The target was a DUF6362 domain-containing protein from Alphaproteobacteria.

Target sequence: MTNTPYTPDLVKARLVEAADTLRRLPSARIRAKLTAWPDVVQSAATAYGYEAAQTRPAAPSPEAISRMDETLGWLFWVENDGRRLLWARALGVPWRRLEDIDGRSHVTLKKLHDRLLGDIAQRLAGLPAAMH

Starting minibinder sequence: DKILKFINDAIDKIIEVLENDPKFKEAVEEFKEEVKKSDDPVKTLKELQRLGFYIFMELGDKEVGDEVLDIVQESLKEVAEELKKEAKENQ

Predicted structure:
């Protein structure tokens, strides 16, 4: 019948979903982070306050957790520097803020970001159906 | 068995990385108590993978986050290689 091809847009959507799911996942380790982590890390992540006002805690479904785990596995296919960029964009960090953190221009970062999404999509399209 | 050894070694290395960083020392003490209660090192390593992504992605601590995720990736490679060897020997 029809197949949904793995596209950079699909990869991007899955990363956004995974970022949302991870933030909702309550655990002692995440809660301990809120009480013990240093201010310098907190200020870098929240300096513009974008993410805090929109999040309402609700436990993610088991299906969302499973999809998150799969998507996190995809990130191991890219270099470590690329993982950070992809994830920051999945969280909605504006390009302007990423320039400040990274030091490279928005054009350079966007080109890298789009290439990495394409790399993941190409890898997924080349994988056979689960055979084991 | 070698697979459990690879997983437990990764867990120990990650805990050591976190203990040696003042930013994470208190949080890791709570995690170590959960590890002592758990009989499931596969589940523990999966939770450490999620923590590594959290440190790297949410906190922006590239150095610690990269180190944690690299330890996980190396352990998964060792496990995959050992599983291939065991399948071949059992034929």
């Amino acid at each position: 019948m029809t197949n949904t091809p793995y596209t950079p847009d699909l990869v991007k959507a899955r990363l956004v979903e995974a970022a949302d799911t991870l933030r909702r996942l309550p655990s002692a380790r995440i809660r301990a982070k809120l009480t013990a982590w240093p201010d310098v890390v907190q200020s870098a992540a929240t300096a513009y306050g974008y993410e805090a006002a929109q999040t309402r805690p609700a436990a993610p479904s088991p299906e969302a957790i499973s999809r998150m785990d799969e998507t996190l596995g995809w990130l191991f296919w890219v270099e470590n520097d690329g993982r950070r960029l992809l994830w920051a964009r999945a969280l909605g960090v504006p390009w302007r803020r990423l320039e400040d953190i990274d030091g490279r221009s928005h054009v350079t970062l966007k080109k890298l970001h789009d290439r990495l999404l394409g790399d993941i999509a190409q890898r997924l399209a080349g994988l056979p159906a689960a055979m084991h | 068995d070698k697979i459990l050894k690879f997983i437990n070694d990764a867990i120990d290395k990650i805990i050591e990385v976190l203990e040696n960083d003042p930013k994470f020392k208190e949080a890791v003490e709570e995690f170590k108590e959960e590890v002592k209660k758990s009989d499931d090192p596969v589940k523990t390593l999966k939770e450490l993978q999620r923590l590594g992504f959290y440190i790297f992605m949410e906190l922006g601590d590239k150095e610690v986050g990269d180190e944690v995720l690299d330890i996980v990736q190396e352990s998964l490679k060792e496990v995959a290689e050992e599983l291939k060897k065991e399948a071949k020997e059992n034929q």

Nothing reported here was measured; every structure and every effect on binding is a computed prediction.

The first variant carried D70Q, in helix 4 of the binder. The starting design could not be placed reliably on the target, so D70 had no assignable contacts. By the model, the variant was about as likely to bind as before, and the starting design remained the parent sequence. Q70 found no steady partner on the target.

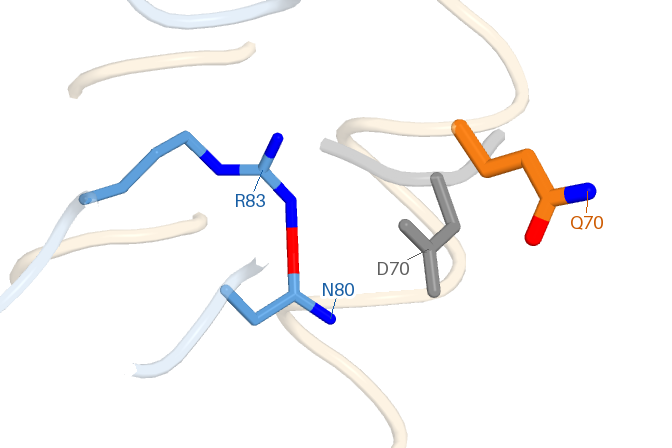
The D70Q mutation, with the old side chain in gray, the new one in orange and target residues N80 and R83 in blue. These views use one predicted model apiece and draw its polar contacts as dashes; only those that persist from model to model count as bonds in the text.

F53G and Y54A together removed two aromatic side chains from helix 3, their contacts likewise undefined. The model judged this variant less likely to bind. It too lacked a reliable placement. Lost hydrophobic surface or a helix loosened by glycine may have been responsible, but neither mutation could be blamed individually.

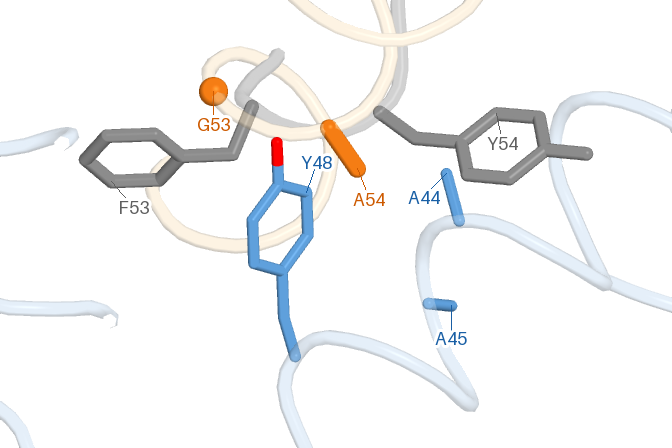
F53G and Y54A with target A44, A45 and Y48, the old binder superposed on the new pose.

Y54K exchanged the same tyrosine, still without known partners, for lysine. The result was more likely to bind, by the model, and became the parent sequence. The binder now took up a defined position, with K54 against target L22 and L34. Lysine may have suited this site because its long, flexible stem can lie along leucines while its charged tip reaches polar surroundings.

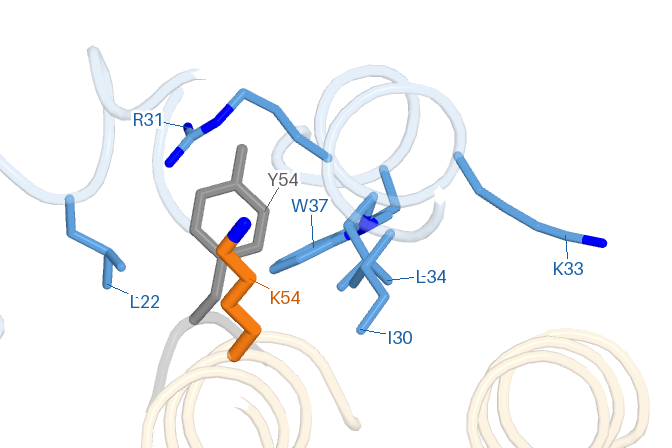
Y54K with target L22, I30, R31, K33, L34 and W37.

In helix 4, Q73K replaced a glutamine that lay against target F76 and hydrogen-bonded to its backbone. Binding was predicted to be far less likely, and the mutation was discarded. The model no longer settled on an arrangement for the complex, suggesting that this parent sequence relied on the glutamine's hold on F76.

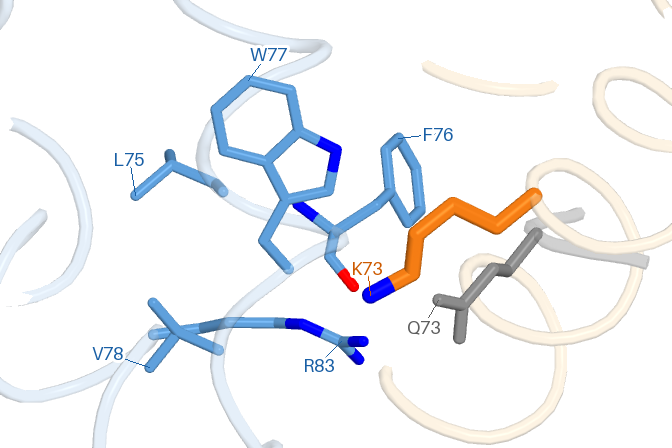
Q73K with target L75, F76, W77, V78 and R83, the variant superposed on the earlier pose.

Q49V altered a helix 3 glutamine that hydrogen-bonded to the backbone of target D69 and touched target L72 and F76. The model found the variant far less likely to bind, so Q49 stayed. No dependable complex emerged. Valine is shorter, has no side-chain hydrogen-bonding group and is less favorable in helices, any of which could have contributed.

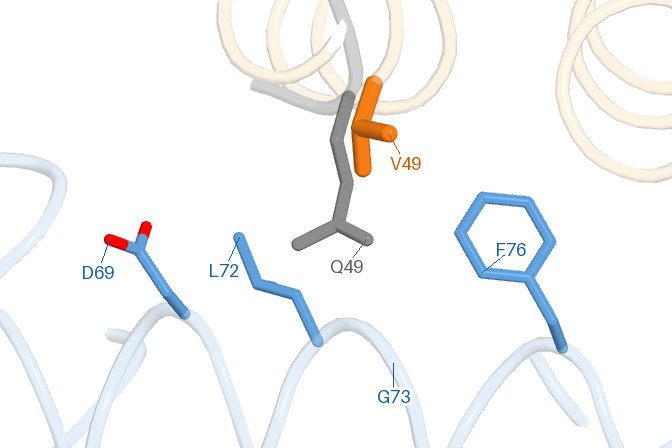
Q49V with target D69, L72, G73 and F76, the variant superposed on the earlier pose.

K54V put a small branched residue in place of the lysine that rested on target L22 and L34. This made binding far less likely in the model, and the lysine was retained. The binder lost its defined position. Since neither tyrosine nor valine supported one, hydrophobicity alone seemed insufficient here, and the reach, flexibility or charge of lysine probably mattered.

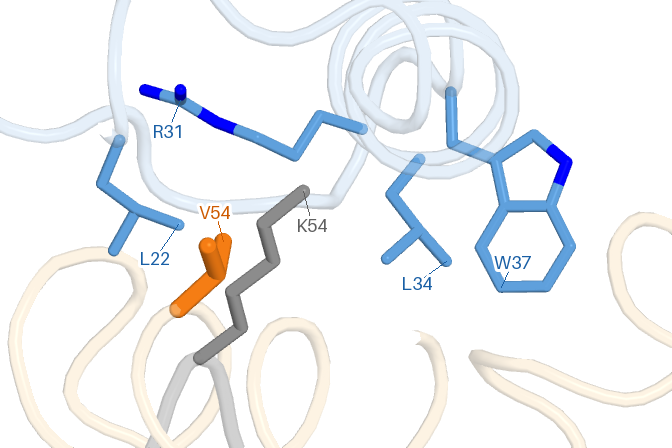
K54V with target L22, R31, L34 and W37.

F56Y added a hydroxyl to a helix 3 ring that contacted target N80, R83 and R84. By the model, the variant was far more likely to bind, and F56Y joined Y54K in the parent sequence. Y56 lay against target R84 and W87. A ring with a polar edge plausibly suited this mixed charged and aromatic patch, although no hydrogen bond from Y56 appeared at this stage and the contacts did not explain the size of the gain.

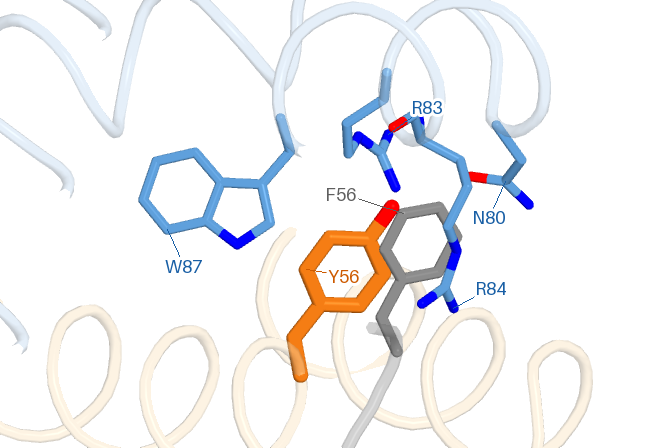
F56Y with target N80, R83, R84 and W87.

F31R introduced a charge into helix 2, where the phenylalanine only grazed target R29. The variant came out far less likely to bind in the prediction and was set aside. R31 met target K33 and the binder shifted: its M57 left target W87, its D66 moved from target N80 to R84, and its Q73 gained a hydrogen bond to target R83. With so little direct contact, F31 may have mattered mainly by supporting the binder's own fold.

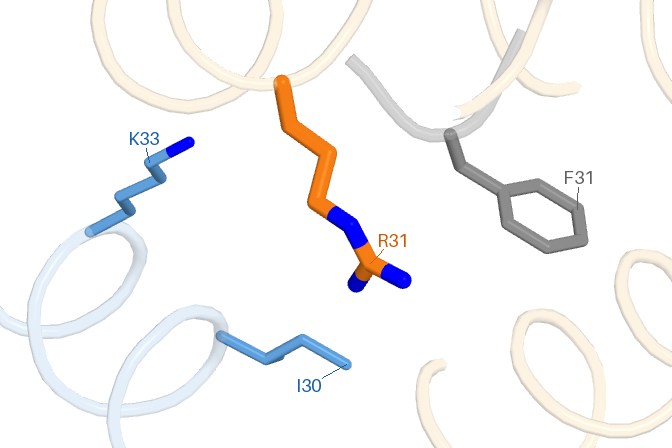
F31R with target I30 and K33, the old binder superposed on the new pose.

E58R reversed the charge of a helix 3 residue in marginal contact with target R31 and W37. The modelled likelihood of binding fell sharply, and E58 was kept. The variant could not be positioned with confidence. This part of the target is rich in arginines, so electrostatic repulsion was a reasonable, though unproven, explanation.

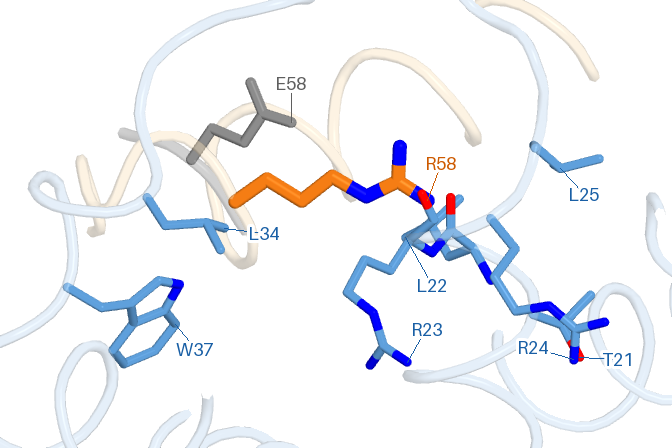
E58R with target T21, L22, R23, R24, L25, L34 and W37, the variant superposed on the earlier pose.

The adjacent mutation M57E replaced a methionine nestled against target L22 and W87. According to the model, this variant was far less likely to bind, and it was not carried forward. It had no well-defined binding mode. The probable cause was the cost of drawing a carboxylate out of water onto a nonpolar surface that methionine could cover without that penalty.

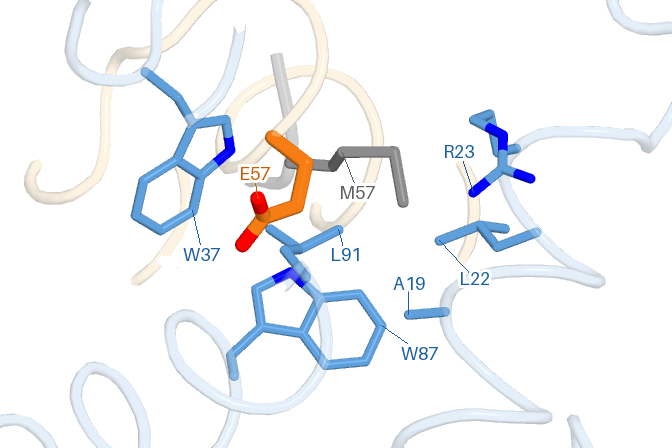
M57E with target A19, L22, R23, W37, W87 and L91, the variant superposed on the earlier pose.

R50S shortened a helix 3 arginine that leaned on target M68 and formed a salt bridge with target D69. The model rated binding far less likely, leaving the parent sequence unchanged. S50 made no lasting contact, and the binder sat differently on the target. Arginine's combination of length and positive charge had presumably helped to fix the orientation of the helix.

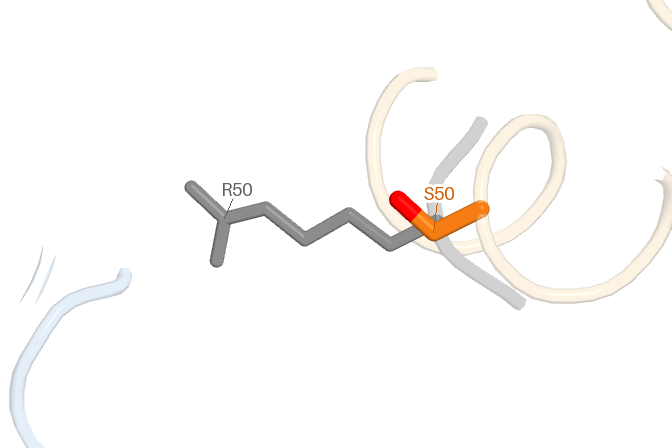
R50S, with the old binder superposed on the new pose and no target residue near enough to draw.

L59Y and G60W were introduced together, at the end of helix 3 and in the following loop, where neither original residue had a steady target contact. The double variant was more likely to bind, by the model, and became the parent sequence. Y59 remained without a partner, whereas W60 lay against target R84, A88, L91, V93, L98 and I101, and its backbone hydrogen-bonded to R84. Covering this largely hydrophobic patch with an indole ring was the likeliest source of the gain, but the two mutations were not tested separately.

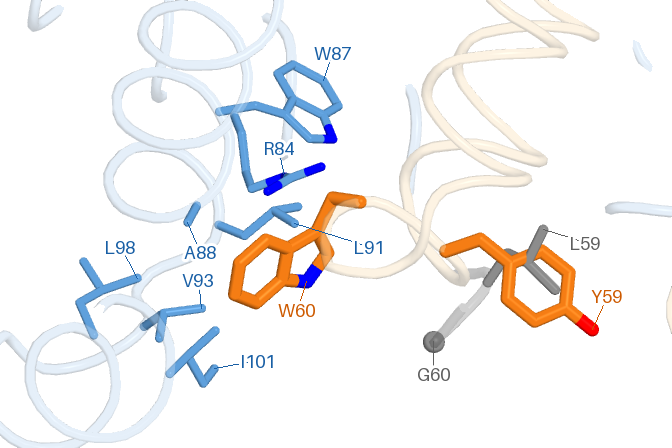
L59Y and G60W with target R84, W87, A88, L91, V93, L98 and I101, the old binder superposed on the new pose.

Q73K was then made in this parent sequence, in which the glutamine still touched target F76 and bonded to its backbone. The model found binding about equally likely, and Q73 was retained. K73 reproduced both interactions, while binder D66 gained a salt bridge with target R83 and binder K54 lost contact with target I30. The contrast with the earlier Q73K variant suggested that the intervening mutations had made the interface less dependent on this glutamine.

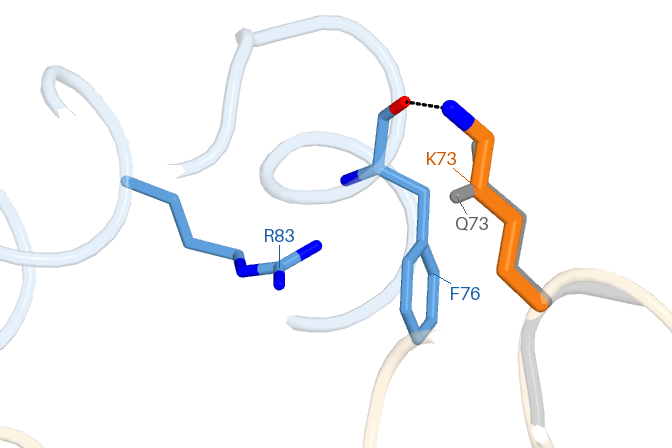
Q73K with target F76 and R83.

K62P placed proline in the loop before helix 4, replacing a lysine that just brushed target R84. Far less likely to bind by the model, this variant was dropped. P62 pressed against R84, but the binder moved. Its R50 gained contact with target L22, and its F53 left target F76, touching target R83 and forming a backbone hydrogen bond to target W87. Binder Q49 lost its hold on target D69 and L72. Proline's restricted backbone may have reshaped the loop and displaced helix 3.

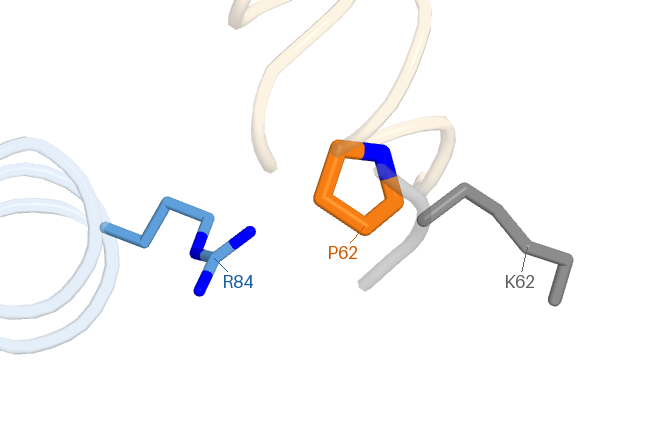
K62P with target R84, the old binder superposed on the new pose.

Y56W enlarged the helix 3 tyrosine, which by now lay against target R83 and W87 and hydrogen-bonded to the backbone of target R84. The prediction was that binding became far less likely, so tyrosine stayed. W56 touched the same residues but lacked the hydrogen bond. Binder Q49 and F53 parted from target L72 and W87, respectively, and binder W60 exchanged its packing against target R84 for W87. Tyrosine thus seemed to offer a hydroxyl that phenylalanine lacked, without the disruptive bulk of tryptophan.

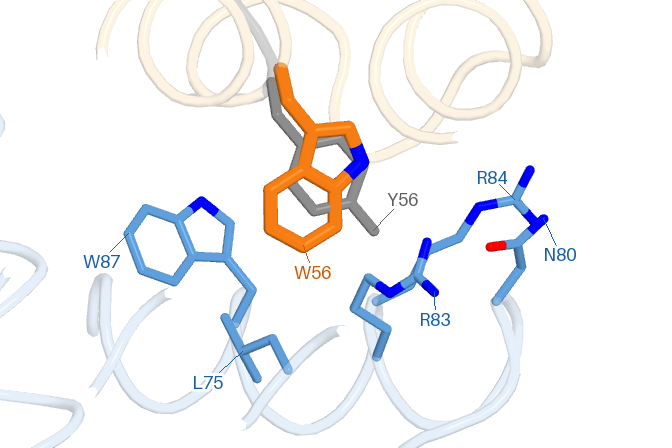
Y56W with target L75, N80, R83, R84 and W87.

V64I slightly enlarged a helix 4 residue that had no consistent contact with the target. The variant was neither appreciably more nor less likely to bind, by the model, and was not adopted. I64 also stayed clear of the target, as might be expected of a conservative change outside the interface.

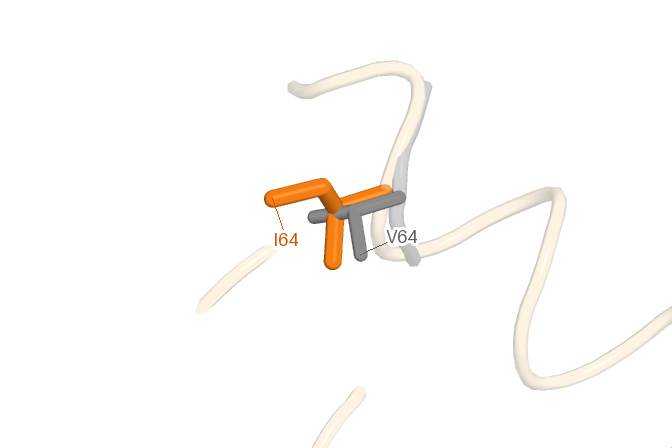
V64I, with no target residue near enough to draw.

The best design overall carried Y54K, F56Y, L59Y and G60W. By the model, it was far more likely to bind than the starting design, and its interface was predicted with confidence.

Final sequence: DKILKFINDAIDKIIEVLENDPKFKEAVEEFKEEVKKSDDPVKTLKELQRLGFKIYMEYWDKEVGDEVLDIVQESLKEVAEELKKEAKENQ

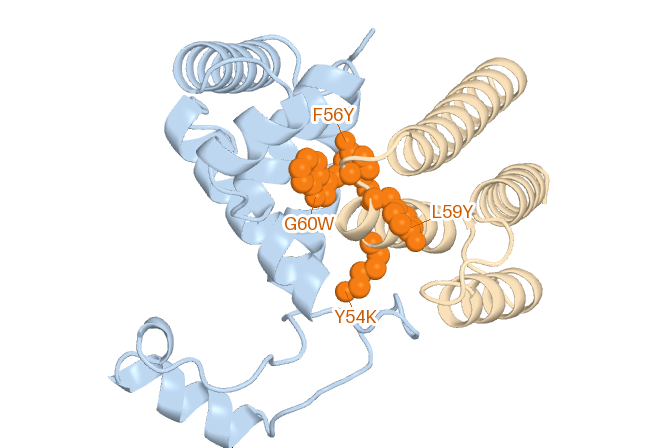
The whole final complex, with the target in pale blue, the binder in pale orange and the side chains that differ from the start as orange spheres.

Taken together, the predictions favored an interface carried by binder helix 3 and the loop after it. They preferred a hydrogen-bonding glutamine at 49 and a long, positive arginine at 50, both directed at target D69. Position 54 was best served by lysine, which in the final complex bonded to the backbones of target L22 and L25. Around target W87, the model favored tyrosine at 56 and nonpolar methionine at 57, with binder F53 also covering target L72, L75 and F76. Tryptophan at 60, tested only alongside Y59, extended the interface to the hydrophobic patch around target L91 and L98. In helix 4, binder L69, V72, Q73 and L76 gathered around target F76, while binder D66 and D70 paired with target R84 and R83, respectively, although of these only Q73 was varied in a defined complex.

The predictions disfavored short side chains at binder positions 49, 50 and 54, tryptophan at 56, glutamate at 57 and, in the earlier background only, lysine at 73. They also weighed heavily against arginine at 31 or 58 and proline at 62, even though the original residues there hardly reached the target.